# Fitting a minibinder to a GPP34 family phosphoprotein

The site on this GPP34 family phosphoprotein, from an Acidimicrobiia bacterium, poses a problem of mixed chemistry. Nonpolar side chains on its helices and loops lie close to arginines and acidic residues, so a binder has to cover greasy surface while accommodating the charges around it.

The target sequence, which may be a single domain of the protein: MGDVLRLVEEVTLLLRRDEDLAFTHVPTLSLRYGLAGAVLMDLAIENRIDTDLERLAVTDPTPVGDELLDPTLAEIAASDGHDTRHWLEQTAARADEIHAGVLERLIDRGVLERRQRSSKRLFGSVRSEVIDGEARRDVRVRVMSALLGDDIPDPRDVMLVCLADACGAFGELLARGEFADVIPRLEQLRKLELIGRAVFEAIEDSQVAMAASMMHHVV

The starting design, a minibinder of 68 residues: QVNPFLLRLLIRLSELIGSGGEDDEEVIEAIKAVLREIFTDEEMDRIIDFIKNNKPDRKEIEDFLRSL

The predicted pose of the binder on its target:
Amino acid sequence: MGDVLRLVEEVTLLLRRDEDLAFTHVPTLSLRYGLAGAVLMDLAIENRIDTDLERLAVTDPTPVGDELLDPTLAEIAASDGHDTRHWLEQTAARADEIHAGVLERLIDRGVLERRQRSSKRLFGSVRSEVIDGEARRDVRVRVMSALLGDDIPDPRDVMLVCLADACGAFGELLARGEFADVIPRLEQLRKLELIGRAVFEAIEDSQVAMAASMMHHVV
Amino acid sequence: QVNPFLLRLLIRLSELIGSGGEDDEEVIEAIKAVLREIFTDEEMDRIIDFIKNNKPDRKEIEDFLRSL
Repeated sequence: MGDVLRLVEEVTLLLRRDEDLAFTHVPTLSLRYGLAGAVLMDLAIENRIDTDLERLAVTDPTPVGDELLDPTLAEIAASDGHDTRHWLEQTAARADEIHAGVLERLIDRGVLERRQRSSKRLFGSVRSEVIDGEARRDVRVRVMSALLGDDIPDPRDVMLVCLADACGAFGELLARGEFADVIPRLEQLRKLELIGRAVFEAIEDSQVAMAASMMHHVV
Repeated sequence: QVNPFLLRLLIRLSELIGSGGEDDEEVIEAIKAVLREIFTDEEMDRIIDFIKNNKPDRKEIEDFLRSL
């Protein structure tokens, strides 16, 4: 049995840059939706939910046995009749809890290391440092291979690409003219990966709403 | 086990750096941009130095990747 990371863990590793372990290039709102989308995708991989554009449905309410996933599964199972966007928003409302749980699990796996900032406190500010650069590198290689490679990517890697795209992870790469042809490919993948499309749209809608609010306050 | 996509990227980079044609510079920079999405700045420096200084074949690239 391999130590396969959940999508929600891989998204967290993917969105970190460099060894400082801070999320520096993804807006907080994008990360919240990215984590929420990953939880829903992990539930779909575990055959607990099935999604379409109109309605997200529970196919099996049996707990996965995973603290990162089971609270969301229980909420969906308790309230029928909502679409994917609704559950994305509800799950994103728990993003801080999900993120903390992911970091703890990555620390338990030895991928990250907990650091305390001050000896004055029994619980210092949590910092995380990458201990296993191979785990992070593997996720990034798989993402680049799925995005740019010639082979048909594994469906799980397509999900990861769609989440990363929705969060804006490819902006610098896609700004280069040599990769302009990748953009239509990403648009096609969005059509096929319905949870990832919901994440993209939620982030886009939130950015529009934020811009409109800022204009309302112009002095 | 070395990822085949990554191995092909580095083989291609090694071939292009060795040829030295100016048409290749845009492709070289595109490959580097992809590698920067995968590797840290320190790892990138090691990779570039390795390719430039050793002009490695496929097996040498494969062994180098395993050493990272």

Every structure and effect described here is computed by prediction, and none is measured. Each mutant is built from the template, meaning the best design so far, and is compared with it.

At the start, the binder's Asn3, Phe5 and Leu6 lie against the target between Val141 and Gly149. Binder helix 2 runs from the target's Arg176, Glu178 and Phe179 toward its Arg140 and Met144, and Glu43 in binder helix 3 forms a salt bridge with the target's Arg137.

## Helices 1 and 2 around the target's Met144

The first mutation, F5Q, is predicted to weaken binding sharply. Phe5, in binder helix 1, rests on the target's Met144, Ser145, Leu148 and Gly149, whereas the glutamine mutant has no reliably placed complex. A flexible, polar amide is probably a poor substitute for a flat ring on this largely nonpolar patch.

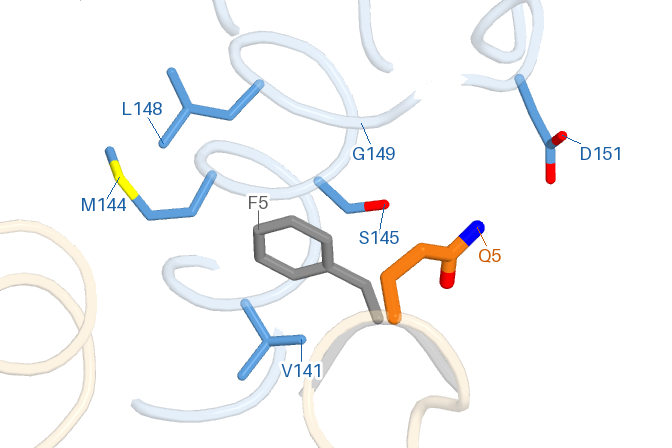
F5Q is overlaid on the template's pose near the target's Met144, Ser145, Leu148 and Gly149, with the old side chain gray, the new one orange and target residues blue. These views use one predicted model apiece and draw its polar contacts as dashes; some don't hold up in repeat predictions, and the text doesn't count them.

With F5Y and E37M together, predicted affinity stays about the same. Tyr5 touches the same target residues as Phe5. In helix 2, Glu37 makes a backbone hydrogen bond to the target's Arg140 and lies against Met144; Met37 gives up that bond, keeps Met144 and reaches the target's Phe23 and Phe170. The binder's Val34 also loses touch with Met144. The two mutations could each be neutral or could offset one another, and the template is unchanged.

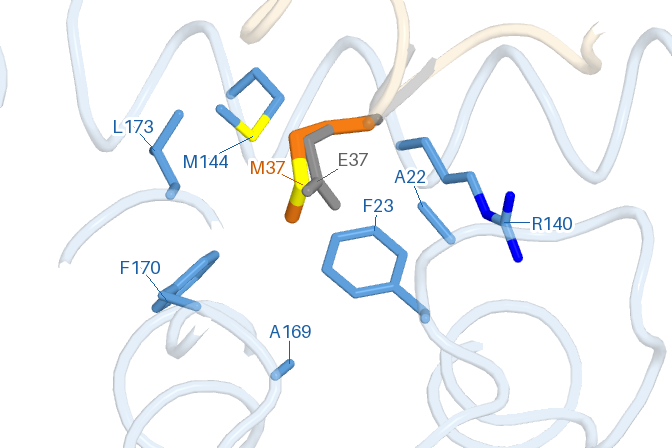
E37M is shown with the target's Phe23, Arg140, Met144 and Phe170.

The pair E26P and I38M comes out far behind in the prediction. In the template, Glu26 sits near a like charge, the target's Glu178, and Ile38 nestles against the target's Arg140, Val141 and Met144. The mutant's position on the target is uncertain. Proline may disturb helix 2, and methionine may fill the space less snugly than branched isoleucine, but the two effects cannot be separated.

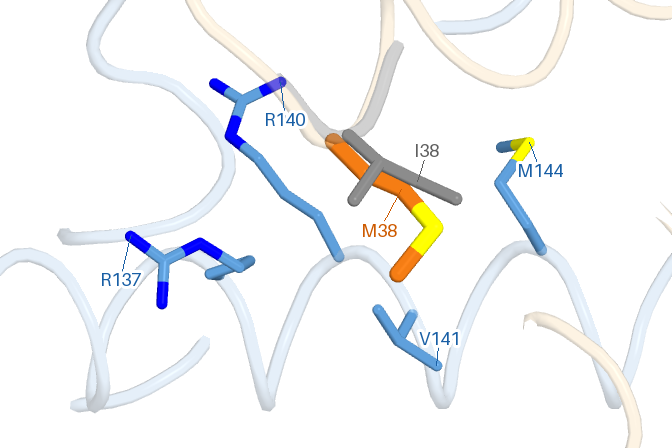
I38M is superimposed on the template's pose beside the target's Arg140, Val141 and Met144.

F5L is expected to reduce affinity greatly. It keeps a hydrophobic side chain where Phe5 spans the target's Met144 to Gly149, yet no dependable binding pose emerges. Being nonpolar therefore seems insufficient here, and the ring's breadth and flatness probably matter too.

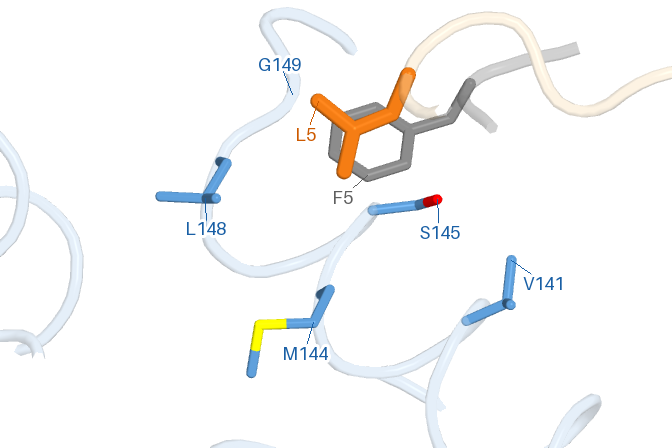
F5L is shown beside the target's Met144, Ser145, Leu148 and Gly149.

Predicted binding is much weaker with I38Q, and the complex is left poorly defined. Ile38 lays a purely hydrocarbon side chain against the target's Val141, Met144 and Arg140. An amide in that space would likely shed water without finding good hydrogen-bond partners in return.

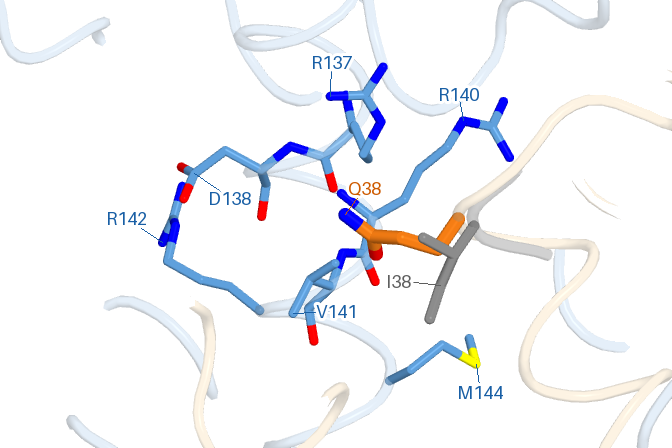
I38Q is laid onto the template's pose among the target's Arg137, Arg140, Val141 and Met144.

## The edges of the site and the middle of helix 2

E26F makes predicted affinity fall steeply. It removes the apparent repulsion between the binder's Glu26 and the target's Glu178, but no convincing pose remains, and the contacts do not explain why. Glutamate may help stabilize the start of helix 2, or a large ring may be unsuited to this polar edge.

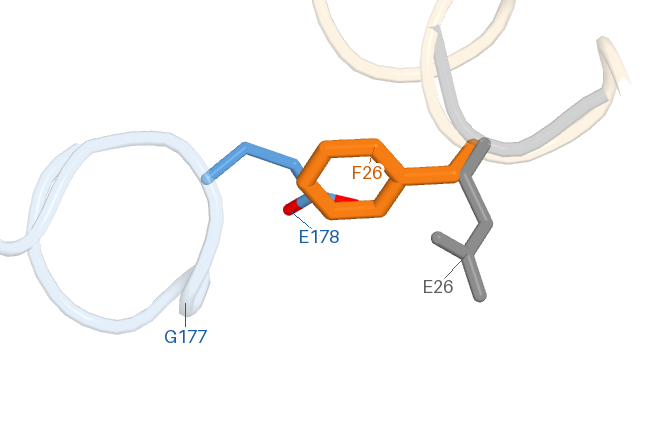
E26F is overlaid on the template's pose next to the target's Gly177 and Glu178.

Combining A33I with E43Y is predicted to weaken binding. Ala33 in helix 2 touches the target's Arg176, and isoleucine extends that contact to Phe179. Tyr43, however, only grazes the target's Arg137, with which Glu43 forms a salt bridge. The binder's Leu68 gains a backbone hydrogen bond to that arginine. The lost charge pair may outweigh the gains, although the extra bulk at position 33 could also be responsible.

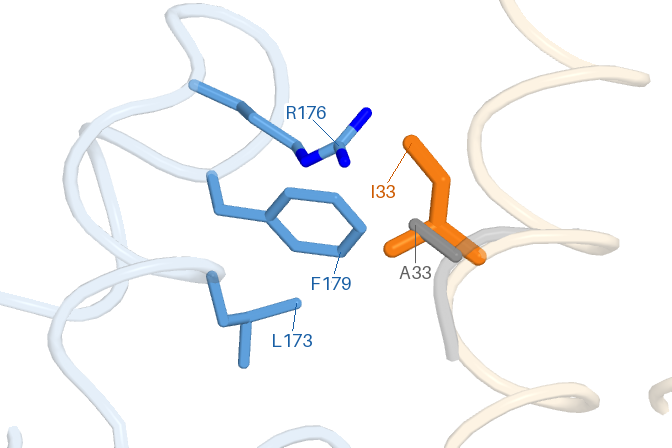
A33I is shown with the target's Leu173, Arg176 and Phe179.

For V34E with F39Y, predicted affinity drops a long way. Val34 sits in a nonpolar cluster formed by the target's Met144, Leu148 and Phe179, and Phe39, in the loop after helix 2, leans on the target's Arg137. The mutant cannot be placed with confidence. Burying a carboxylate in that cluster looks the more costly change, though neither mutation is tested alone.

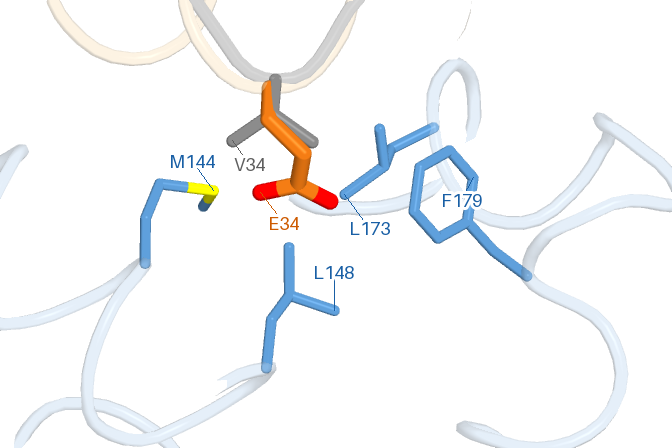
V34E is superimposed on the template's pose among the target's Met144, Leu148, Leu173 and Phe179.

I48M leaves predicted binding essentially unchanged. Neither isoleucine nor methionine at this helix 3 position makes a lasting contact with the target, so exchanging one hydrophobic side chain for another plausibly matters little. The template keeps Ile48.

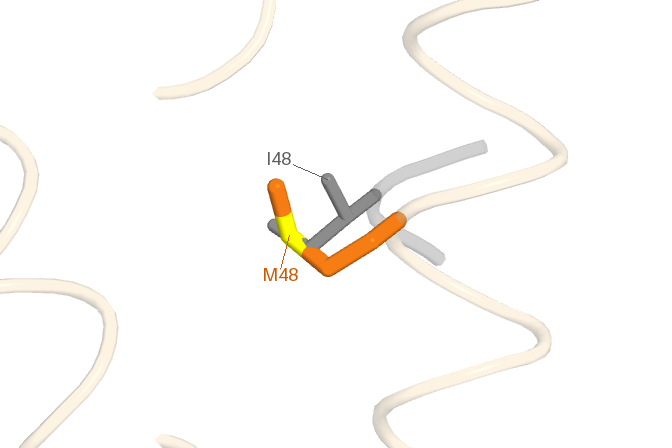
I48M is shown with no target residue near enough to be drawn.

On its own, F5Y comes out well behind in the prediction. The tyrosine mutant has no trustworthy pose on the patch where Phe5 meets the target's Met144, Ser145, Leu148 and Gly149. Tyrosine does fit there when paired with E37M, so its hydroxyl is unlikely to be an absolute obstacle. One reading is that it carries a cost for which Met37 compensates.

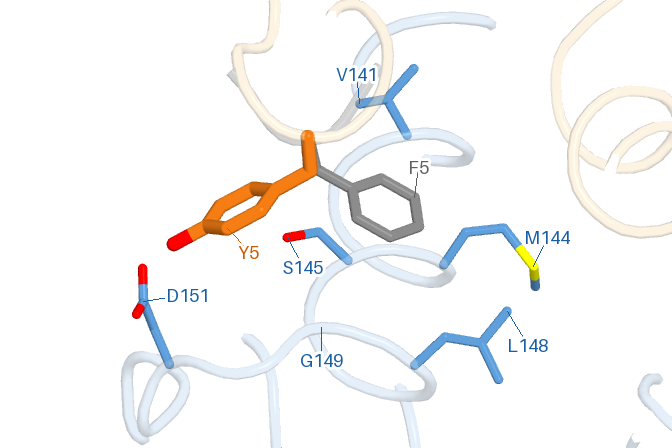
F5Y is laid onto the template's pose near the target's Met144, Ser145, Leu148 and Gly149.

A33R is expected to reduce affinity. Where alanine simply touches the target's Arg176, arginine also reaches Phe179 and forms a salt bridge with Glu178. It brings a positive charge close to Arg176, however, and the binder's Ala30 loses its contacts with Glu178 and Phe179, while Ile38 gains one with the target's Arg137. Repulsion and a shift in how helix 2 sits may cost more than the salt bridge returns. Both mutants with a larger residue at position 33 trail the template, which suggests that small is preferable.

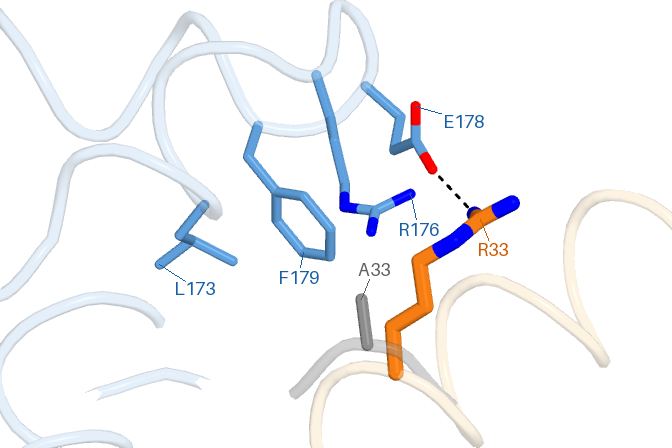
A33R is shown with the target's Arg176, Glu178 and Phe179.

## The binder's loops and the start of helix 3

G21D together with D41S is predicted to strengthen binding. Binder position 21, in a loop, makes no steady target contact as either glycine or aspartate. Asp41, at the start of helix 3, has none either, but Ser41 forms a hydrogen bond between its own backbone and that of the target's Asp20. Removing a negative charge may let this segment approach an acidic target residue. Since the bond involves only backbone atoms, it does not show a specific need for serine, and Asp21 could be contributing indirectly. Both mutations pass into the new template.

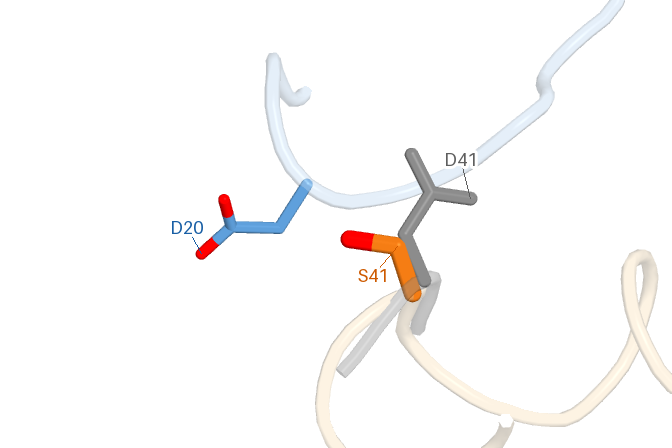
D41S is shown beside the target's Asp20.

Made on this template, F5Q with E43T gives far weaker predicted binding and no well-defined complex. The pair removes both the ring that covers the target's Met144 and Leu148 and the charge that pairs with its Arg137. F5Q alone causes a large loss in the starting design, so little can be learned about threonine at position 43.

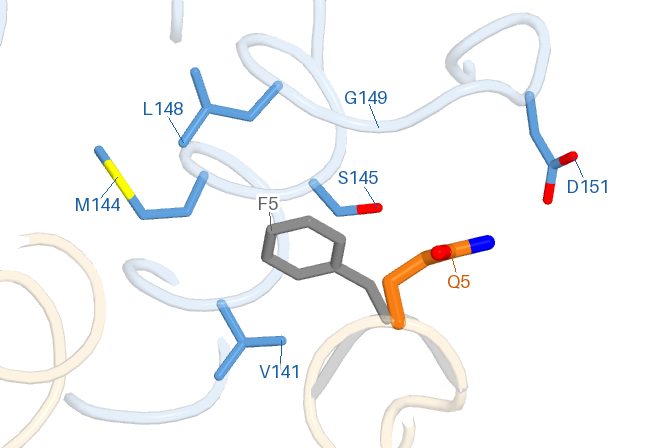
F5Q is overlaid on the template's pose near the target's Met144, Ser145, Leu148 and Gly149.

Predicted affinity falls markedly with F5M and T40Y. Met5 retains the target's Met144 and Ser145 but misses Leu148 and Gly149, both of which Phe5 covers. In the loop before helix 3, Thr40 rests against the target's Asp20, whereas Tyr40 lies against the target's Arg136 and hydrogen-bonds to it. The binder's Asn3 also gains a hydrogen bond to the target's Ser145. The new polar contacts apparently fail to make up for the lost packing, though the share of each mutation is unknown.

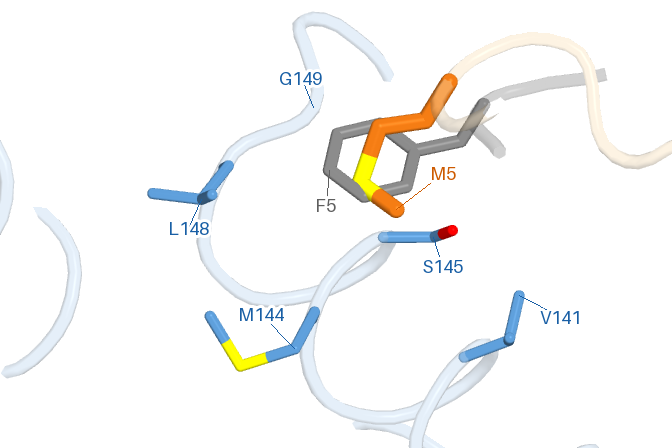
F5M is shown with the target's Met144, Ser145, Leu148 and Gly149.

## The end of helix 2 and its neighbors

E37M by itself is expected to enhance affinity. Glu37's backbone hydrogen bond to the target's Arg140 disappears, and methionine settles against the target's Phe23, Met144 and Phe170. A flexible, sulfur-containing side chain packs well against aromatic rings and is easier to remove from water than a carboxylate, which probably accounts for the gain. The result also supports the idea that Met37 offsets Tyr5 in the earlier pair, although the templates differ. Met37 joins Asp21 and Ser41 in the template.

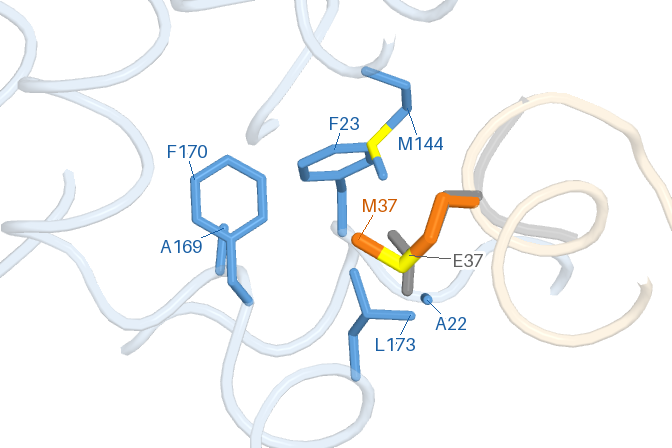
E37M is shown among the target's Phe23, Met144, Ala169, Phe170 and Leu173.

F5Q with L68D is predicted to weaken binding severely, leaving no reliable pose. Leu68, at the binder's C terminus, only brushes the target's Arg137, and an aspartate might in principle pair with that charge. Any such effect is obscured, because the mutant also lacks the Phe5 ring over the target's Met144 and Leu148. Even with Met37 present, glutamine appears unable to stand in for it.

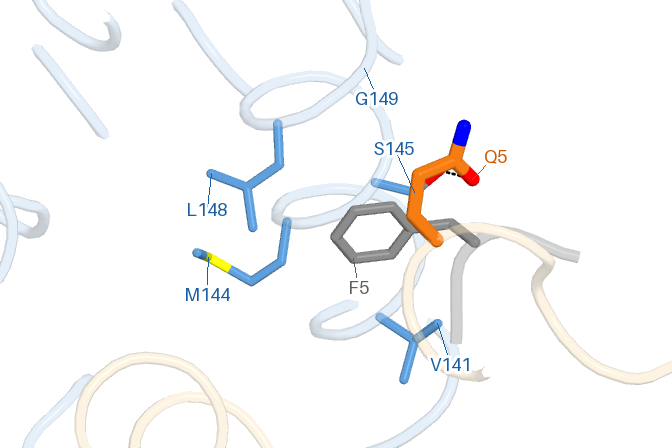
F5Q is shown near the target's Met144, Ser145, Leu148 and Gly149.

With I38S, predicted binding is much weaker and the binder's placement is again uncertain. Serine is both small and polar, so it would probably leave a gap where Ile38 meets the target's Arg140, Val141 and Met144. Together with the glutamine mutant, this points to a need for nonpolar bulk at position 38.

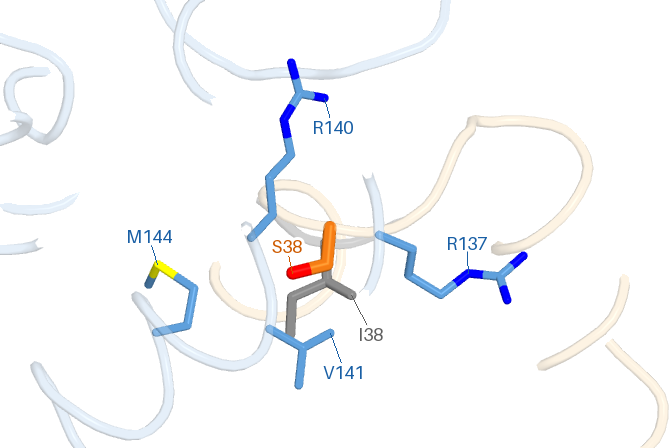
I38S is shown with the target's Arg137, Arg140, Val141 and Met144.

## The interface as a whole

The best design carries G21D, E37M and D41S: QVNPFLLRLLIRLSELIGSGDEDDEEVIEAIKAVLRMIFTSEEMDRIIDFIKNNKPDRKEIEDFLRSL

Its predicted binding is far stronger than that of the starting design, and its interface is modelled with confidence. Met37 reaches the target's Phe23 and Phe170, while Val34 keeps Leu148 and Phe179 but no longer touches Met144. The bond between Ser41 and the target's Asp20 is not among this design's contacts, so it remains a tentative explanation for the earlier gain.

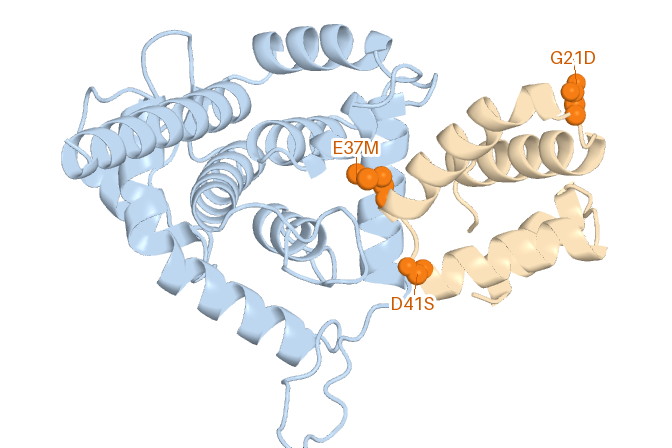
The whole final complex is shown with the target pale blue, the binder pale orange and the side chains that differ from the start as orange spheres.

The predictions favor a binder that surrounds the target's Met144 with well-fitted nonpolar side chains. Position 5 does best with phenylalanine reaching across to the target's Leu148 and Gly149; glutamine, leucine and tyrosine each bring a large predicted loss when introduced alone. Position 38 favors isoleucine over polar residues, and position 37 favors methionine over glutamate beside the target's phenylalanines. Valine at position 34 suits its nonpolar surroundings, though the evidence against a charge there comes from a double mutant.

Around that core, the predictions favor keeping a small alanine at position 33, glutamate at 26 despite the nearby like charge and, less certainly, glutamate at 43 opposite the target's Arg137. Asp21 and Ser41 are supported only as a pair. The changes to avoid are those that put polar groups into the nonpolar core, or that buy a hydrogen bond or salt bridge at the rim at the expense of existing packing.